# Fitting a minibinder to a fungal short-chain dehydrogenase/reductase

A single tyrosine, the site's only aromatic residue, sits on a helix near strands rich in isoleucine and valine. It belongs to the target, a short-chain dehydrogenase/reductase (SDR) from leotiomyceta, against which a 68-residue minibinder was mutated. All structures and binding effects here were computed rather than measured.

Target sequence: MKSVLITGCGKGGIGEALALQYQARGCTVLATVLPWESKTHLSSVGITCLELDVTKDESVAALRKAVEEKIGDRLDILVNNAGICYTMTAIDTDVQQVQQMFDVNLFGPIRMVNIFHGLLIQAKGCIVNIGSVGGIVPYMYGSSYNASKAALHHWGNTLRVEMSPLGVRVINIISGNIGTNILSRDASRTLPPSTSPLQFSLLNFN

Starting binder: MDVSREQAIELLAEIIEDPDENTLSREAYDEDGNEIGTIPAIRDEDGNVFLLVKGDDDDDVQEIVEIN

A model of the two together, with the target as the first chain:
Amino acid sequence: MKSVLITGCGKGGIGEALALQYQARGCTVLATVLPWESKTHLSSVGITCLELDVTKDESVAALRKAVEEKIGDRLDILVNNAGICYTMTAIDTDVQQVQQMFDVNLFGPIRMVNIFHGLLIQAKGCIVNIGSVGGIVPYMYGSSYNASKAALHHWGNTLRVEMSPLGVRVINIISGNIGTNILSRDASRTLPPSTSPLQFSLLNFN
Amino acid sequence: MDVSREQAIELLAEIIEDPDENTLSREAYDEDGNEIGTIPAIRDEDGNVFLLVKGDDDDDVQEIVEIN
Repeated sequence: MKSVLITGCGKGGIGEALALQYQARGCTVLATVLPWESKTHLSSVGITCLELDVTKDESVAALRKAVEEKIGDRLDILVNNAGICYTMTAIDTDVQQVQQMFDVNLFGPIRMVNIFHGLLIQAKGCIVNIGSVGGIVPYMYGSSYNASKAALHHWGNTLRVEMSPLGVRVINIISGNIGTNILSRDASRTLPPSTSPLQFSLLNFN
Repeated sequence: MDVSREQAIELLAEIIEDPDENTLSREAYDEDGNEIGTIPAIRDEDGNVFLLVKGDDDDDVQEIVEIN
């Protein structure tokens, strides 16, 4: 039975959906929500729901203690899903909004791995970063968000190189943004060239 | 073509658990139960996983799956 820790499991999001799916697959799921968020959408179906603010070192440390009490010294899957958006043109960007977004989208995963790597190494487990097609494809109003996801992707790829000899996998998930379909917003829009094998498949979308 | 979030999440959870599989797919269905395409997941050589929607028509260009 695999254990799964998922950040950002507020009601209605991807984290909640993954928590429910892994529970249906027979995993031991530890879902997290912000301290002031409701837990009832998860606790009502028997999913352990813990508090976490990924921007706070003390919150991550407290989570580590709670996780060890529930599952011991092995964590099979960490899902770095917590994230926020900031939509603005590049030239009108408020840098403090961008700093806050990076603190969640990039530094949050860094804090999580700093604290949880020992449990993941013990399990020969897996780190999953929920990225975005925005980290690859330029589109209007996305410059800062896209930068944060590109940074997450590249940090994750480098983390994979470092963790491989320790038996820990690292996976970046490249998916569409919440609430919109980036590729179909403008019928004339094309994806830029990319180093990914996906380039040929994405070009066929136009 | 809209693929349900649940269908995309099922595929995502499966490919995350399967370290050796670089390509998985699921049939996508509309609200009446008719098959409307497939959802492929592709893991590249660097370990990035991409979720795509492909229709039944060979000429269809499908959107990257929205996971919300």

## Mutant 1

Ala13 to Lys, Ile16 to Val, Asn48 to Val and Ile64 to Met gave a predicted loss. The mutations spanned the first helix, third strand and a loop. Neither the start nor the mutant docked reliably, so contacts offered no explanation.

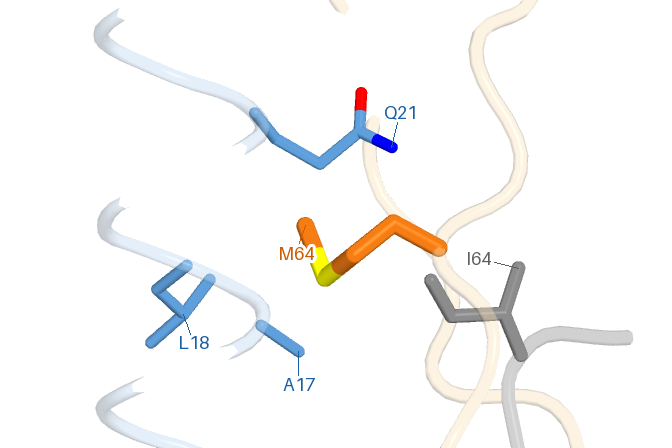
Ile64 to Met (old side chain gray, new orange) near target Ala17, Leu18 and Gln21 (blue), with the old binder superposed on the new pose. Dashes in these pictures mark polar contacts in a single prediction; some don't hold up in repeat predictions, and the text doesn't count them.

## Mutant 2

Two loop mutations, Pro19 to Phe and Gln62 to Glu, also produced a predicted loss. The binder's placement remained too uncertain to interpret.

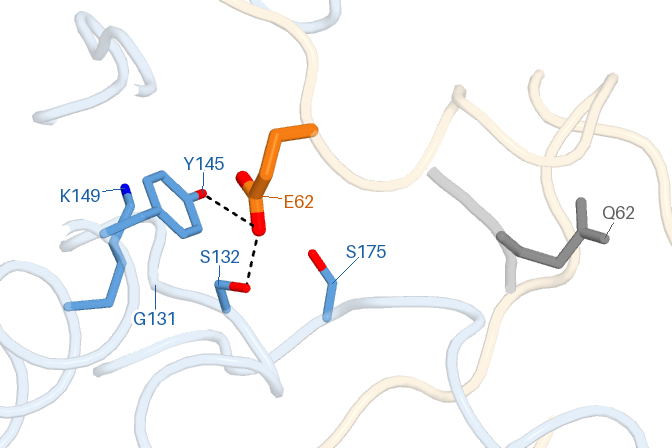
Gln62 to Glu near target Tyr145 and Lys149, with the old binder superposed.

## Mutant 3

Asp46 to Gln in a loop and Val49 to Glu in the third strand brought a predicted loss. Glutamate generally suits strands less than valine, but without a dependable complex that was conjecture. The start remained the working design.

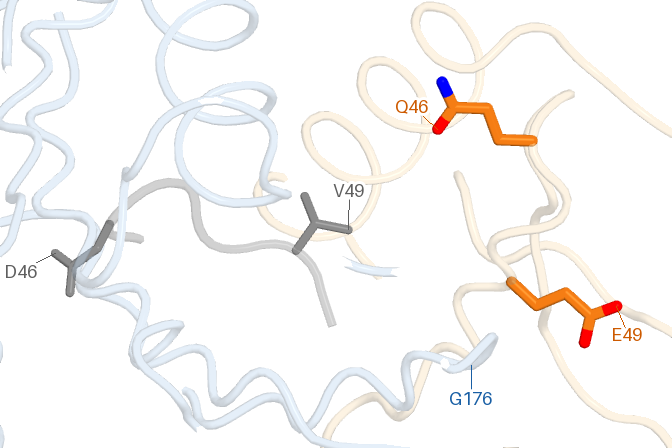
Val49 to Glu and Asp46 to Gln with target Gly176, the old binder superposed.

## Mutant 4

Ser25 to Glu and Ile64 to Phe yielded a predicted gain and became the working design. The binder now had a credible placement, with loop residue Phe64 against target Val133, Ile174 and Ser175, a largely nonpolar patch suited to a phenyl ring. Glu25, in the first strand, made no lasting contact, though either mutation could have contributed.

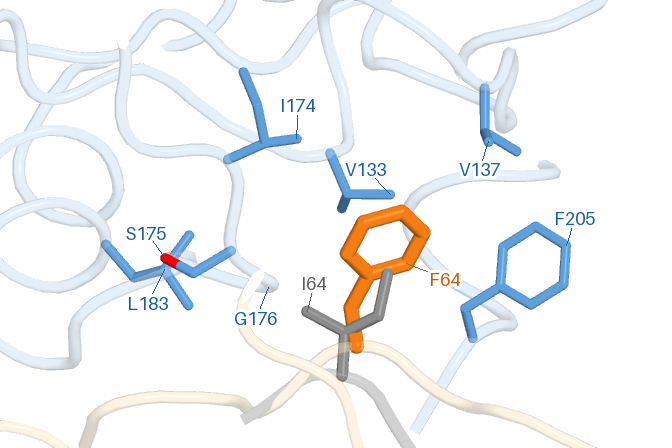
Ile64 to Phe beside target Val133, Ile174 and Ser175.

## Mutant 5

Arg5 to Lys, Glu17 to Phe, Asn48 to Ser and Phe64 to Ile caused a large predicted loss, and the docking became uncertain again. On the binder's helix, Arg5 had hydrogen-bonded to the backbone of target Gly12 and Gly13, while Glu17 had touched target Tyr22 and formed a salt bridge with Arg25. Binder Asn48 had hydrogen-bonded to target Asn172. Disturbing these polar anchors together may have unseated the binder.

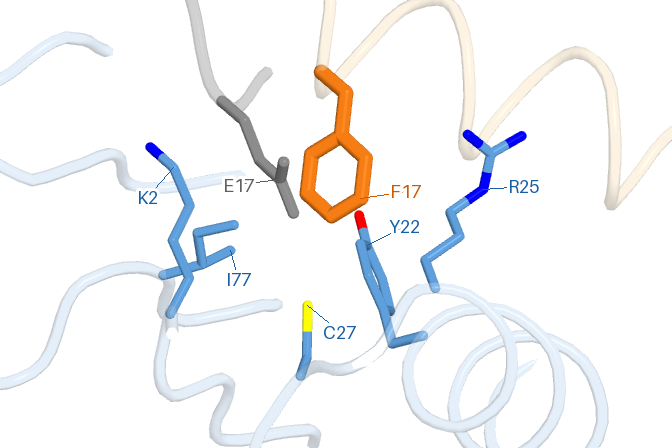
Glu17 to Phe near target Lys2, Tyr22 and Arg25.

## Mutant 6

Val61 to Pro, Gln62 to Leu, Glu66 to Ser and Ile67 to Leu, all in the terminal loop, gave a predicted gain and were kept. Leu67 retained the packing against target Ile14 and Ser175 and added a backbone hydrogen bond with Gly176. Ser66 only grazed the target where glutamate had packed, and positions 61 and 62 had no persistent partners. The tail may have settled better, although new packing by binder Ile16 and Pro19 could also have helped.

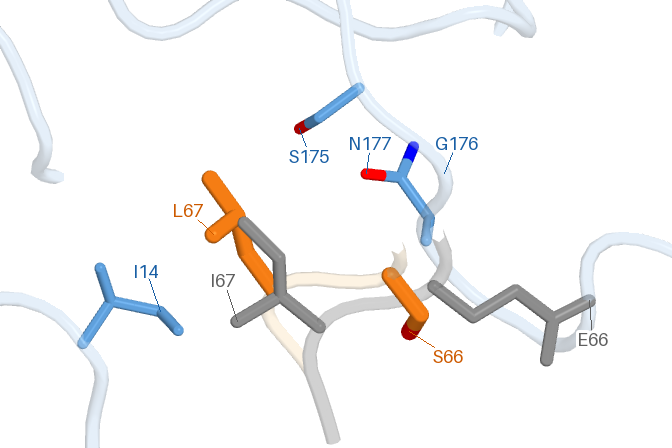
Ile67 to Leu and Glu66 to Ser near target Ile14, Gly176 and Asn177, with the old binder superposed.

## Mutant 7

Asp18 to Asn in a loop and Pro40 to Tyr in the second strand produced a large predicted gain, and both entered the working design. Neither position held a target contact before or after. The binder shifted, bringing its Ile16 against target Ile171 and into a backbone hydrogen bond with Arg169, while other helix contacts lapsed. This exchange did not explain the gain. Replacing proline, which lacks a backbone NH, may have improved the binder's own sheet.

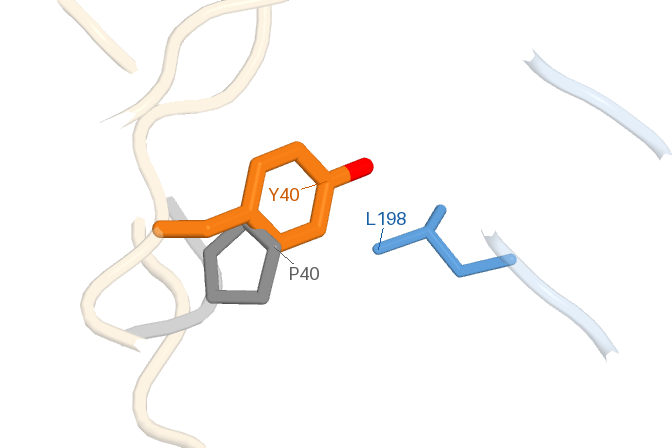
Pro40 to Tyr with target Leu198.

## Mutant 8

Arg5 to His, Glu10 to Gly, Lys54 to Glu and Phe64 to Tyr led to a predicted loss. In a shifted complex, His5 lacked arginine's hydrogen bond to target Gly12, and Tyr64 kept only target Val133 as a partner. Gly10 traded packing against target Gln21 for a backbone bond to Arg25, and may have loosened the helix. Position 54 stayed unengaged.

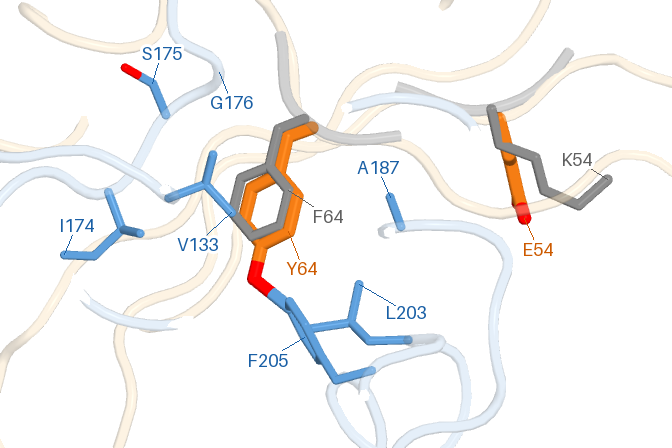
Phe64 to Tyr and Lys54 to Glu with target Val133, Ile174 and Ser175.

## Mutant 9

With Gly47 to Trp and Leu62 to Thr, the result was a predicted loss. Trp47, in the third strand, lay against target Arg160, Arg169 and Ile171, where glycine had made only glancing contact. Thr62, however, lost the hydrophobic contact that leucine by then made with target Leu202. That loss, or strain from replacing glycine, may have outweighed the added packing.

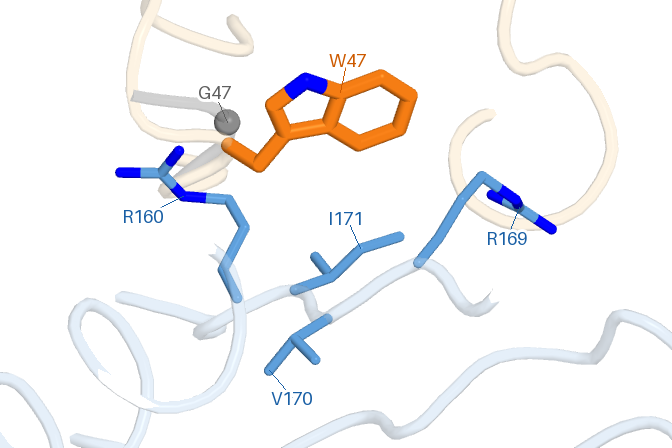
Gly47 to Trp beside target Arg160, Arg169 and Ile171.

## Mutant 10

Ile16 to Gln, Lys54 to Val, Phe64 to Ile and Val65 to Ile brought a large predicted loss. Ile16 had rested on target Val128 and Ile171. Glutamine hydrogen-bonded to target Tyr22 but put a polar amide against Ile77 and Ile171, a plausible cost that this mutant did not isolate. Ile65 preserved the backbone bond to target Gly176, Ile64 still reached target Val133, and Val54 found no partner.

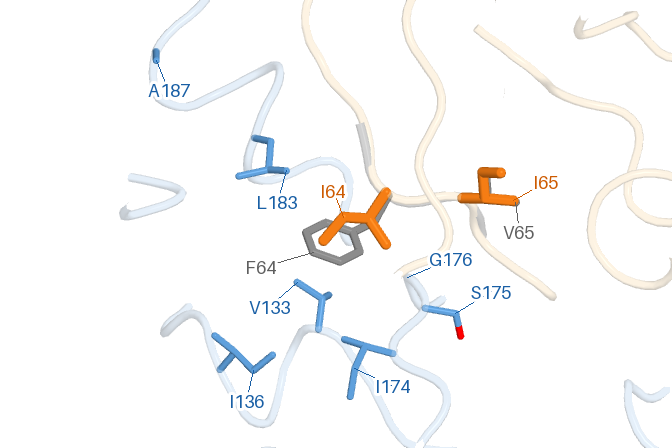
Phe64 to Ile and Val65 to Ile near target Val133, Ser175 and Gly176.

## Mutant 11

Glu17 to Asp, Asp46 to Asn, Val49 to Ile and Phe64 to Ile left predicted binding about unchanged and were not kept. The acid at 17 switched its salt bridge from target Lys2 to Arg25, and Asn46 retained a backbone bond to target Arg160. Ile49 maintained strand pairing with target Asn172 and Ile174, while Ile64 still covered target Val133. Each replacement apparently did much the same job.

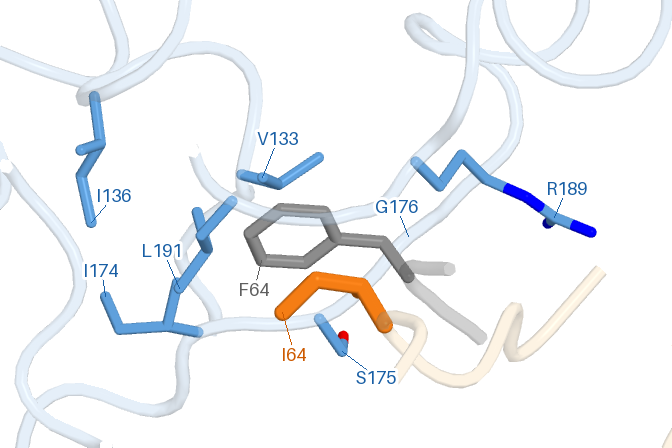
Phe64 to Ile near target Val133, Ile174 and Ser175.

## Mutant 12

Gln7 to Asn and Arg43 to Lys were neutral in the prediction, so the working design stood. Helix position 7 remained outside the interface. Lys43, in the second strand, no longer placed a positive charge beside target Arg169, but the binder shifted and its Ile16 lost contacts, perhaps cancelling any relief.

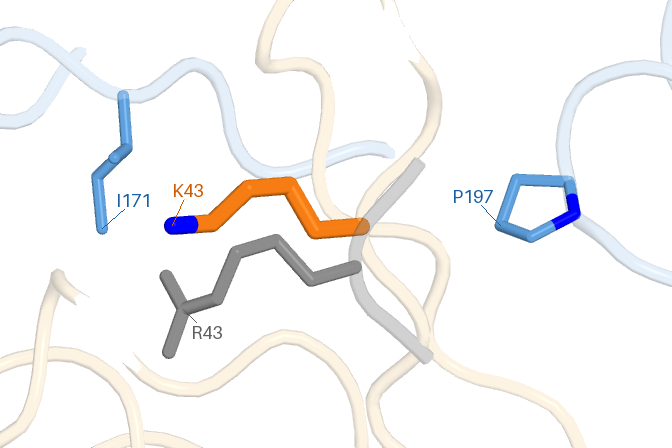
Arg43 to Lys with target Ile171 and Pro197.

## Mutant 13

Glu17 to Asp with Leu67 to Ser gave neither a predicted gain nor a loss and was set aside. As the binder shifted, Asp17 engaged target Tyr22 and Arg25 instead of Lys2. Ser67 exchanged packing against target Ile14 and Ser175 for hydrogen bonds to the backbone of Asn177 and Gly179, seemingly an even trade.

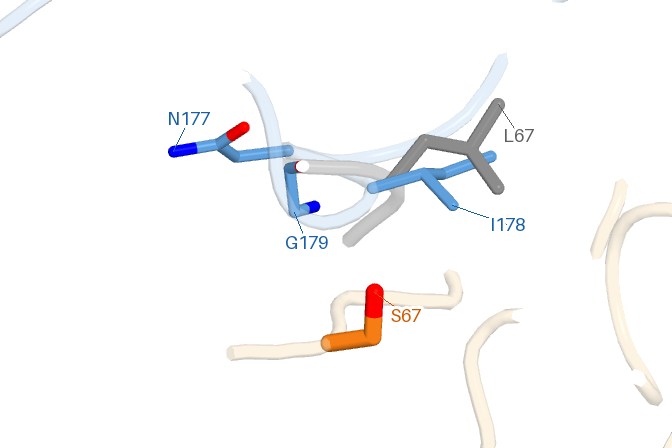
Leu67 to Ser near target Asn177, Ile178 and Gly179, with the old binder superposed.

## Mutant 14

At the chain ends, Asp2 to Lys and Asn68 to Asp made no appreciable predicted difference and were dropped. Position 2 held no contact with either charge. Asp68 settled against target Ile178, which asparagine had only brushed, without evident benefit.

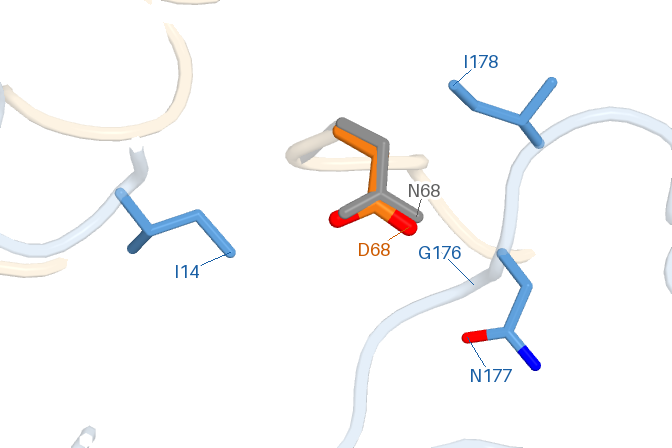
Asn68 to Asp near target Ile14, Asn177 and Ile178.

## Mutant 15

After Arg43 to Lys and Phe64 to Ile, predicted binding stayed level and the working design was retained. Lys43 again avoided target Arg169, with a shift that cost binder Ile16 contacts. Ile64 met target Val133, Ile174 and Ser175 just as phenylalanine had, suggesting that the ring was dispensable in this background.

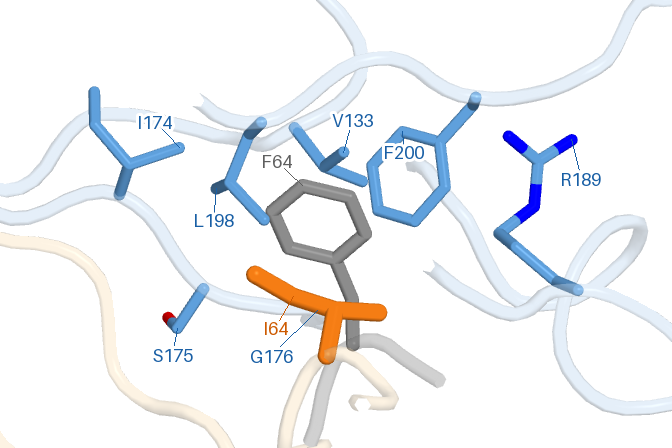
Phe64 to Ile beside target Val133, Ile174 and Ser175.

## Mutant 16

Asn48 to Thr and Ile in place of Leu67 roughly tied the working design in predicted binding and were not adopted. Thr48 replaced hydrogen bonds to target Arg160 and Asn172 with packing against Asn172 and Ile174. Binder Asp46 gained a salt bridge to that arginine, possibly compensating, and Ile67 kept leucine's partners.

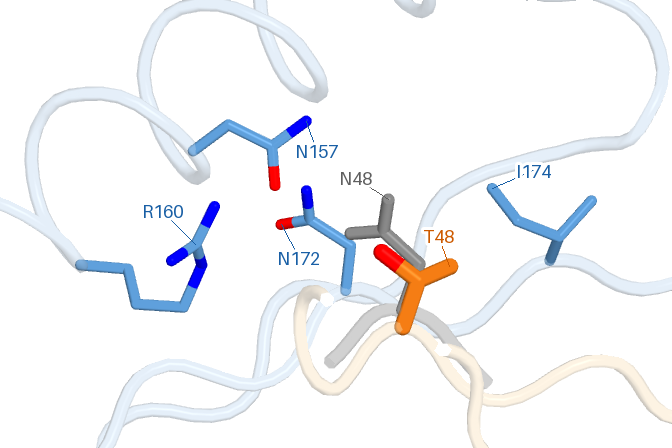
Asn48 to Thr near target Arg160, Asn172 and Ile174.

## Mutant 17

Ala13 to Gly and Asn68 to Glu resulted in a predicted loss. Alanine had nestled against target Tyr22 and Arg25, whereas glycine scarcely reached the arginine. Removing the methyl group probably cost both packing and helix stability, although Glu68, now against hydrophobic target Ile14, may have contributed.

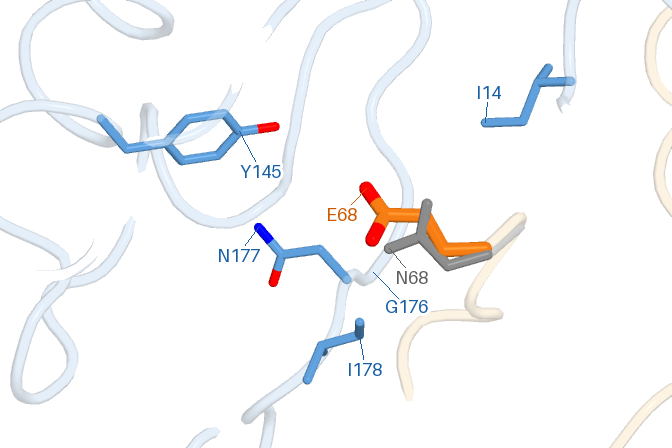
Asn68 to Glu near target Ile14, Asn177 and Ile178.

## Mutant 18

Ile9 to Met and Glu63 to Tyr left the prediction essentially unchanged and were not carried forward. On the helix, Met9 kept target Ala17, Leu18 and Gln21 and added Ile14. In the tail, Tyr63 lay against target Asn181 and Leu183, whereas glutamate had skimmed Ser184. The contacts did not explain why extra packing brought nothing.

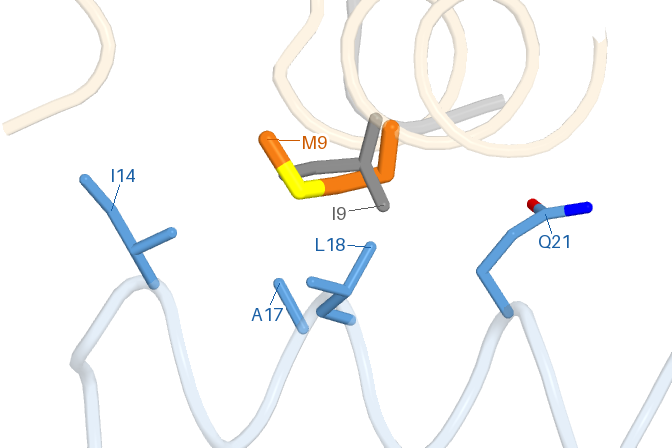
Ile9 to Met near target Ile14, Ala17, Leu18 and Gln21.

## What the target wants

The best design was mutant 7, a large predicted gain over the start. It carried Asn18, Glu25, Tyr40, Pro61, Leu62, Phe64, Ser66 and Leu67.

Final binder: MDVSREQAIELLAEIIENPDENTLEREAYDEDGNEIGTIYAIRDEDGNVFLLVKGDDDDDPLEFVSLN

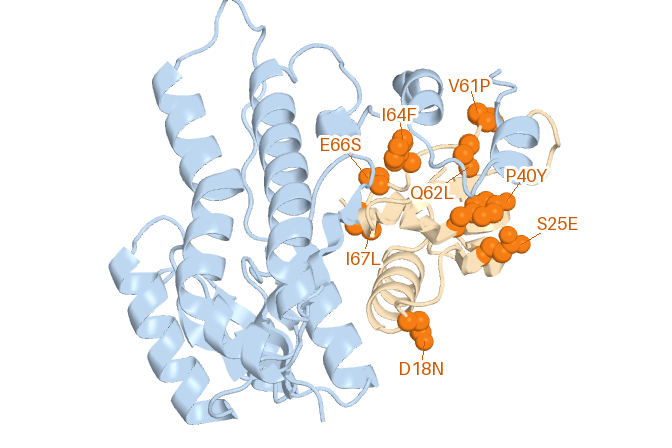
The final complex, with the target pale blue, the binder pale orange and side chains that differ from the start as orange spheres.

The predictions favor a binder that pairs backbone with backbone: Val49 and Leu51 along target Asn172 and Ile174, and Val65 at target Gly176. Alongside, they favor a helix with nonpolar side chains at 9, 12, 13 and 16, flanked by Arg5 reaching target Gly12 and an acid at 17 reaching target Lys2 or Arg25. In the tail, they favor Leu62 against target Leu202 and Phe or Ile at 64 against target Val133, while position 67 accepts either packing or hydrogen bonding. Asn18 and Tyr40 are favored as a pair despite lacking contacts.

Judging from mutants with several changes, the predictions disfavor glycine in the helix, polar replacements at 16 or 62, an aromatic at 17, tryptophan at 47 and tyrosine at 64.